Designing a minibinder for a HAD-IA family hydrolase

How does a small helical protein hold on to a surface where oily side chains, which favor burial, lie among charged ones, which favor water? That is the problem at this site on a HAD-IA family hydrolase from Actinomycetota.

Target sequence: MSGPDPDAPARGLLLDIGGVVLAAGPVLVNRLAEREERLARLLAPLGGVAGPGDDLWRRMLVREVSEREYWAVRGAEIVDALGIDGDGGPTRALMQALYTGPPAGWLRAQTLDLMRDVRAAGLGLAALTNDMADFHGREWVAEQEWVALFDSVVDGSLTGVLKPDPRAYGFAVEAMGLRPEEIVYLDDMPWNVEGGLVAGLRAVWMPHGDPTAVLDGVRGLLGLPAPARADGGTPDPLDVPA

Starting binder, 68 residues: DDDDDDDDIDKELYLKKLIKVFKALKKKASPAIVQIIVDALITLAEDLGHDELKKMAEDIFNSPSDDD

All structures and outcomes here are computed, and none has been confirmed by experiment. Each candidate mutates the working design, meaning the best binder so far, and is compared with it. Mutated residues always belong to the binder.

1. What happens with Ser30→Ala and Ala32→Gly? Ser30, in a loop, grazes target Pro6 and Asp7, while Ala32, in helix 3, just reaches target Leu221. Prediction: the pair greatly impairs binding. The model finds no reliable placement for the binder. Glycine may loosen the helix, or serine may help to start it, but such faint contacts do not explain the loss.

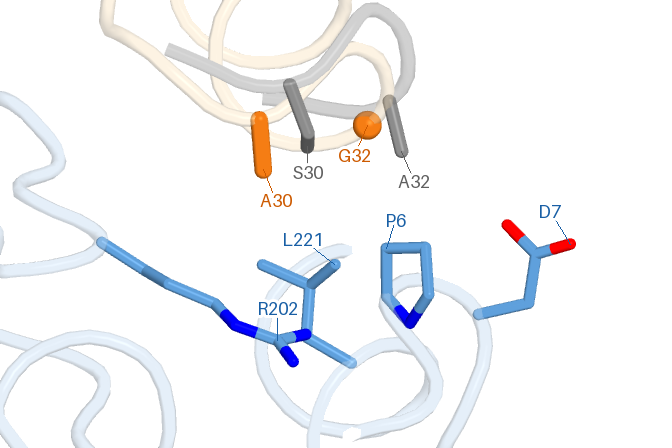
Ser30→Ala and Ala32→Gly near target Pro6, Asp7, Arg202 and Leu221, with old side chains gray, new ones orange and target residues blue. In every panel, a dashed line is a polar contact in that particular model; only those that persist from model to model count as bonds in the text.

2. What about Asp6→Thr, Ile33→Val and Ala40→Arg? Asp6, in helix 1, touches target Pro52. In helix 3, Ile33 meets target Arg202 and Leu221, and Ala40 lies against target Trp205. Prediction: this candidate is far less likely to bind. Its position is uncertain. Arginine may be too large for alanine's place, though any of the mutations could contribute.

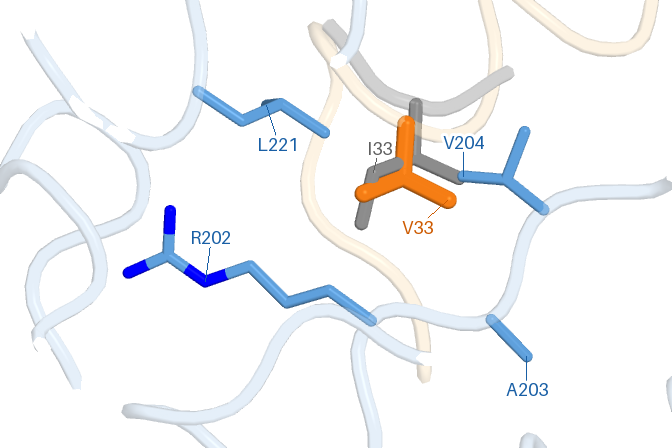
Ile33→Val beside target Arg202, Ala203, Val204 and Leu221.

3. How do Leu13→Ile, Lys17→Leu and Ala29→Leu fare? In helix 2, Leu13 contacts target Arg58 and Leu61, while Lys17 touches target Pro190 and forms a salt bridge with Glu194. Loop residue Ala29 brushes target Leu197. Prediction: binding is much weaker. No dependable complex emerges, so the contacts cannot tell us which mutation matters.

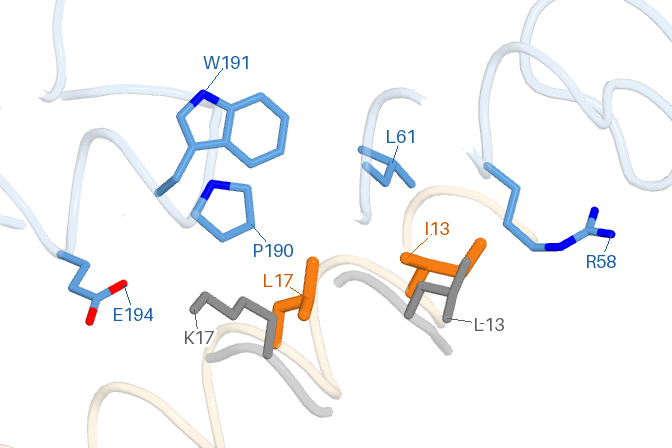
Leu13→Ile and Lys17→Leu among target Arg58, Leu61, Pro190 and Glu194.

4. What follows from Asp7→Asn and Asp10→Arg? Asp7, in helix 1, touches target Pro52. Asp10, in helix 2, rests against target Trp57 and Leu61 and pairs with the charge of Arg58. Prediction: binding is about unchanged. The binder shifts, and Arg10 forms a salt bridge with target Asp55 while lying near the like charge of Arg58. Binder Lys17 loses its salt bridge, so gains and losses may cancel. Neither mutation is kept.

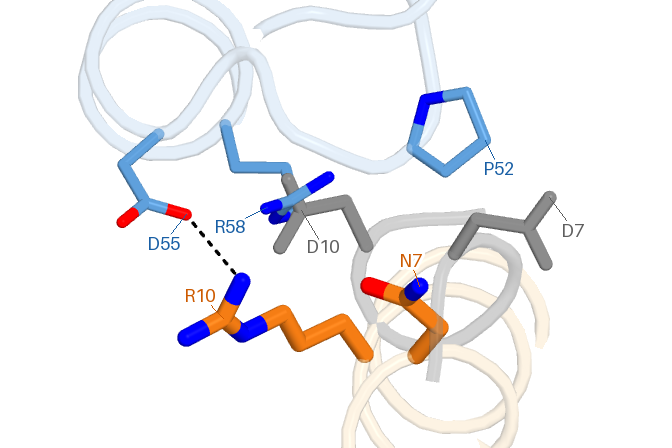
Asp10→Arg and Asp7→Asn near target Pro52, Asp55 and Arg58, with the old binder laid onto the new pose.

5. And Asp10→Ala alone, which trims the side chain meeting target Trp57, Arg58 and Leu61? Prediction: the mutation is harmless but brings no gain. Ala10 has no lasting target contact, and binder Lys17 again loses its bridge to target Glu194. Apparently neither salt bridge is essential, perhaps because water solvates these charges about as well. The working design stays as it is.

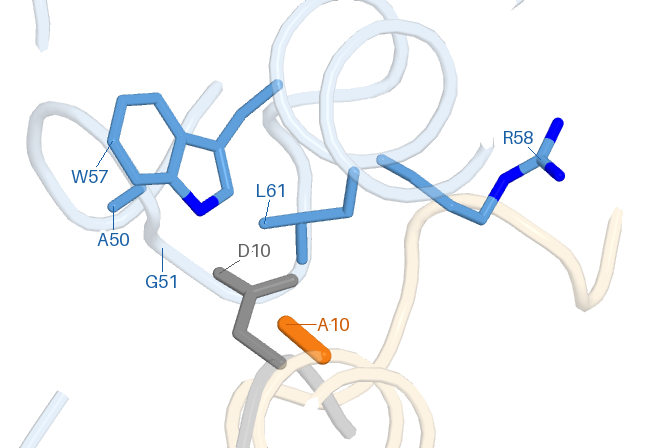
Asp10→Ala beside target Trp57, Arg58 and Leu61.

6. What do Asp6→Leu, Asp7→Gln and Val21→Glu do? Both aspartates touch target Pro52, and Val21, in helix 2, lies against target Glu194. Prediction: this is a poorer binder. The model cannot place it with confidence. Repulsion between Glu21 and the target's glutamate is plausible, but cannot be separated from the helix 1 changes.

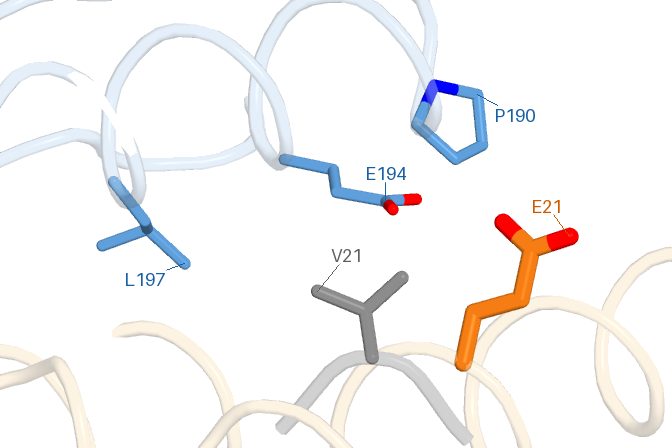
Val21→Glu near target Pro190, Glu194 and Leu197.

7. What should we expect of Asp7→Met, Leu18→Phe and Ala40→Tyr? Asp7 touches target Pro52, Leu18 in helix 2 meets target Pro190 and Trp205, and Ala40 faces that same tryptophan. Prediction: the combination is very harmful to binding. No trustworthy arrangement appears. Two added aromatic rings may crowd the tryptophan, although neither is tested alone.

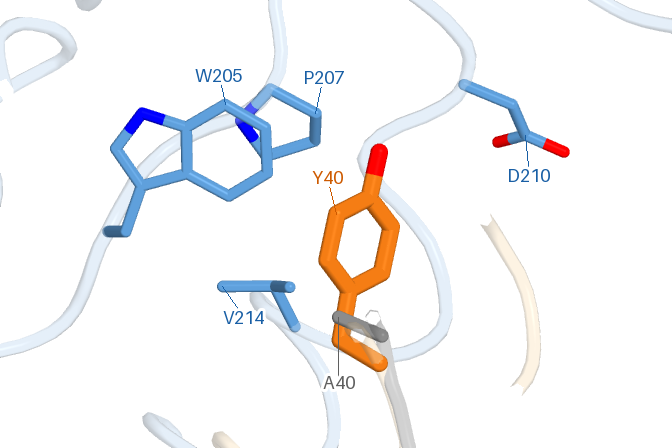
Ala40→Tyr among target Trp205, Pro207, Asp210 and Val214.

8. What if Asp10→Arg comes with Lys11→Ala and Ala29→Arg? Asp10 contacts target Trp57, Arg58 and Leu61. Lys11, in helix 2, skims target Pro241, and Ala29 skims target Leu197. Prediction: the set weakens binding. The binding geometry is unresolved. Since candidate 4 tolerates Arg10, suspicion falls on the other two mutations or on the combination.

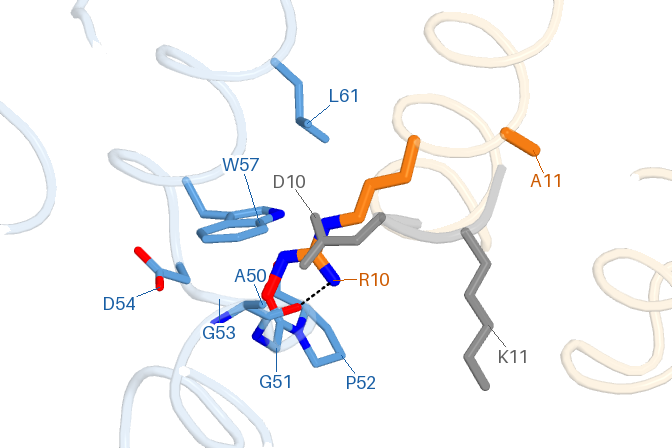
Asp10→Arg and Lys11→Ala near target Pro52, Asp54, Trp57 and Leu61.

9. How does Leu44→Phe fare, where the helix 3 leucine leans on target Trp205? Prediction: binding stays much the same. Phe44 also meets the tryptophan, while binder Ile37 loses touch with it. Position 44 seems to have room for a ring without profiting from one, and leucine stays.

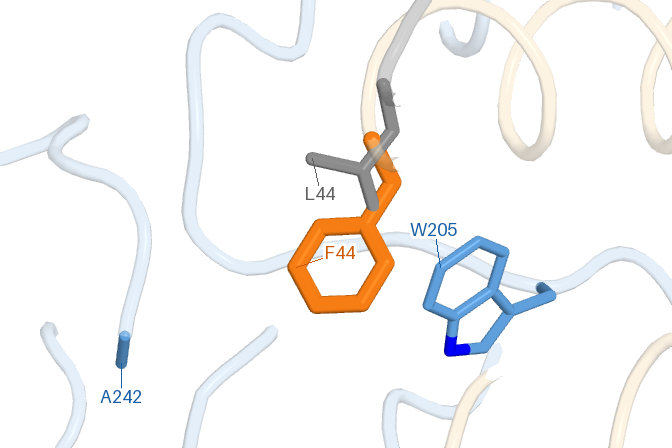
Leu44→Phe beside target Trp205 and Ala242.

10. What does Ala40→Ile do alone, replacing the methyl group that sits against target Trp205? Prediction: it severely impairs binding. The model no longer settles on a bound position. Here one mutation is responsible, and the likely reason is lack of room between helix 3 and the tryptophan, which also fits the arginine and tyrosine candidates.

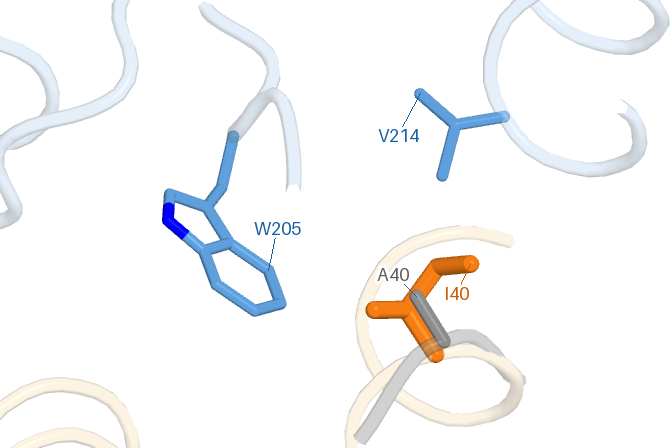
Ala40→Ile beside target Trp205 and Val214, with the variant laid onto the earlier design's pose.

11. What comes of Asp10→Pro with Leu25→Met? Asp10 begins helix 2 beside target Trp57, Arg58 and Leu61, and Leu25, farther along, touches target Leu197. Prediction: the pair greatly improves binding. Pro10 nestles against target Gly51, Pro52 and Trp57, Met25 spans target Leu197 and Val198, and binder Lys17 gains target Leu61 and Val62. Proline often suits a helix's first turn and methionine has a longer reach, so either could contribute. Both enter the working design.

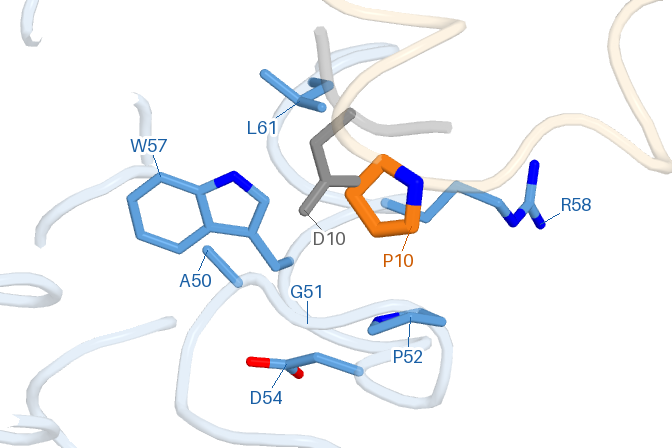
Asp10→Pro among target Gly51, Pro52, Trp57 and Arg58.

12. What about Leu13→Trp, given that this leucine now touches target Leu61 and Val62? Prediction: the candidate is a much poorer binder. Trp13 keeps only the valine contact, and binder Tyr14 loses both its hydrogen bond and its packing with target Trp205. The bulky ring probably disturbs the seating of helix 2.

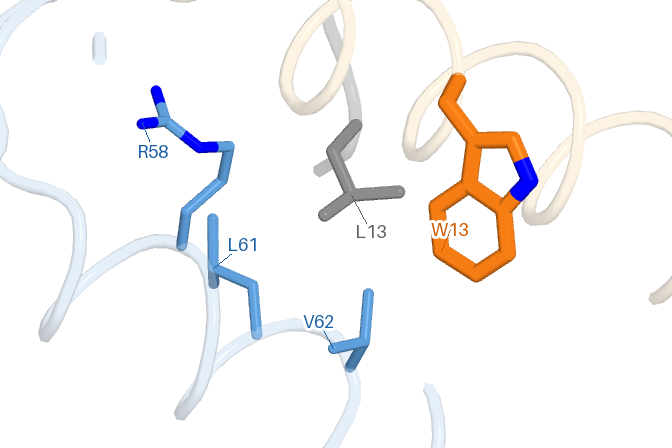
Leu13→Trp near target Arg58, Leu61 and Val62.

13. How does Ile37→Thr turn out, where the helix 3 isoleucine contacts target Val204 and Trp205? Prediction: it strengthens binding. Thr37 still touches the tryptophan and now hydrogen-bonds to its backbone, while binder Ile36 gains target Val204 and Leu221. A hydroxyl probably suits this oily patch because the backbone offers it a partner. Thr37 is carried forward.

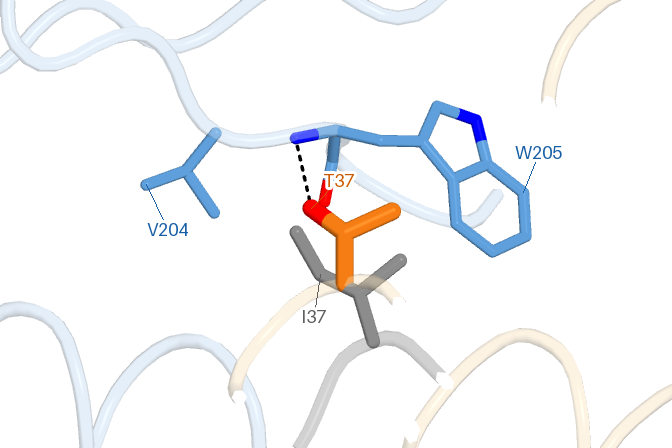
Ile37→Thr beside target Val204 and Trp205.

14. What happens to helix 2 with Lys17→Asp, Val21→Ala and Phe22→Leu? Lys17 lies along target Leu61, Val62 and Pro190, Val21 meets target Pro190 and Glu194, and Phe22 covers target Val193 and Leu197. Prediction: binding becomes far less likely. Asp17 has no stable partner, Ala21 retains only the glutamate, and Leu22 hardly reaches target Leu197. Shortening all three probably removes too much nonpolar contact.

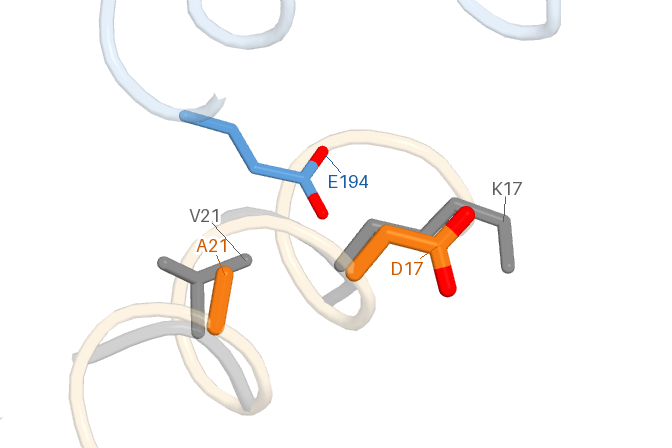
Lys17→Asp and Val21→Ala near target Glu194, with the old binder laid onto the new pose.

15. And Pro10→His with Leu18→Trp? Pro10 rests on target Gly51 and Pro52, and Leu18 on target Pro190 and Trp205. Prediction: the pair is highly harmful to binding. The binder shifts, His10 only grazes target Arg58, and the backbone hydrogen bonds from binder Asp6 and Asp8 to that arginine vanish. Trp18 keeps leucine's partners. Either the lost proline or the added bulk could drive the shift.

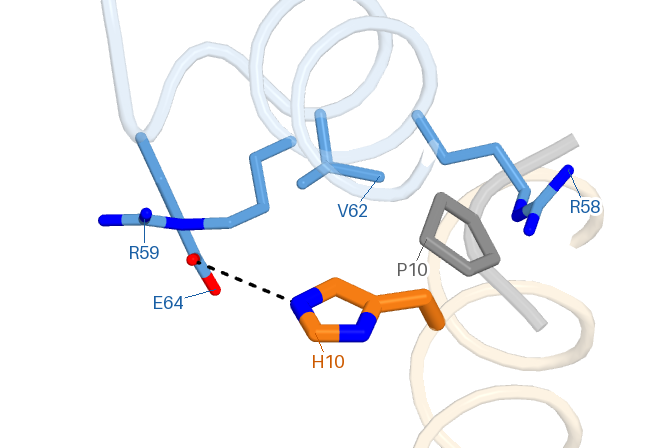
Pro10→His near target Arg58, Arg59, Val62 and Glu64, with the old binder laid onto the new pose.

16. What do Ile9→Asp, Lys17→Phe and Leu44→Met bring? Loop residue Ile9 touches target Pro52, Lys17 meets target Leu61, Val62 and Pro190, and Leu44 contacts target Trp205 and Pro241. Prediction: the net effect on binding is neutral. Asp9 scarcely reaches target Pro52, Phe17 lies against target Pro190 and Trp191, and Met44 keeps target Trp205. Position 17 may need hydrocarbon surface more than charge. None of these mutations is retained.

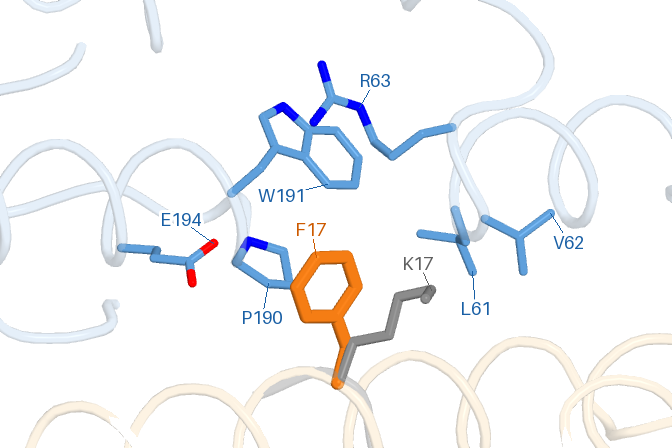
Lys17→Phe among target Leu61, Val62, Pro190 and Trp191.

17. What follows from Asp8→Leu, Met25→Leu and Ala29→Ile? Loop residue Asp8 hydrogen-bonds through its backbone to target Arg58, Met25 touches target Leu197 and Val198, and Ala29 brushes that leucine. Prediction: together they improve binding. Leu8 keeps the backbone bond, Leu25 meets target Glu194 and Leu197, and Ile29 settles against Leu197 too. Fuller cover of this target leucine may help, though no mutation is isolated. All three are kept.

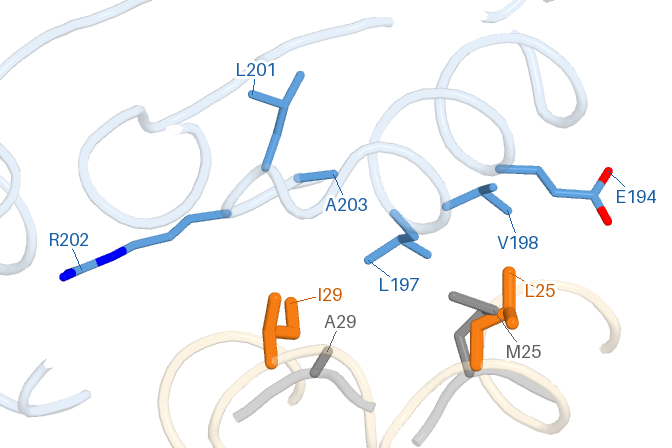
Met25→Leu and Ala29→Ile near target Glu194, Leu197, Val198 and Leu201.

Candidate 17 is the best of the series, a far better predicted binder than the start, with a confidently modelled interface. It carries Asp8→Leu, Asp10→Pro, Ala29→Ile and Ile37→Thr, with position 25 back at leucine.

Final sequence: DDDDDDDLIPKELYLKKLIKVFKALKKKISPAIVQITVDALITLAEDLGHDELKKMAEDIFNSPSDDD

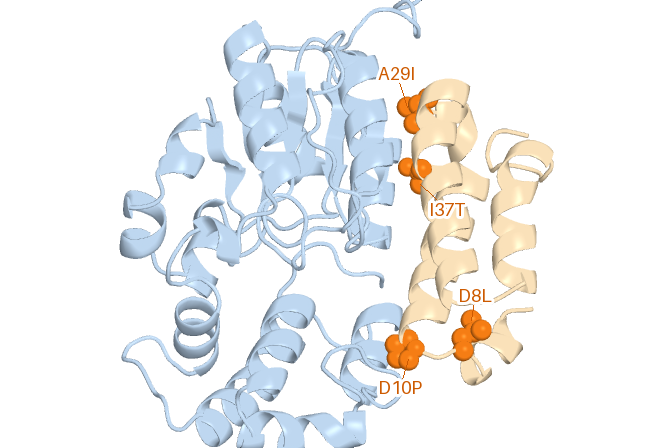
The final complex, with the target pale blue, the binder pale orange and side chains that differ from the start as orange spheres.

So what does this target want? The predictions favor a close, mostly nonpolar fit around its Trp205, supplied by binder Tyr14, Leu18, Thr37, Ala40, Leu41 and Leu44. Single mutations give the clearest lessons: keep position 40 small, offer the target backbone a hydrogen bond from threonine at 37, and prefer leucine to tryptophan at 13. Position 44 accepts several hydrophobic side chains.

Less certainly, because the evidence comes from combined mutations, the predictions favor proline at binder position 10 against target Gly51 and Pro52, a long or aromatic side chain at 17, and nonpolar residues at 21, 22, 25 and 29 along the target helix from Pro190 to Leu197. Binder Ile33 and Ile36 extend the modelled interface to target Leu221. The starting salt bridges appear dispensable. The predictions argue against bulk at 40 and, more tentatively, against large rings at 18, acids at 17 or 21, and trimming the contact face of helix 2.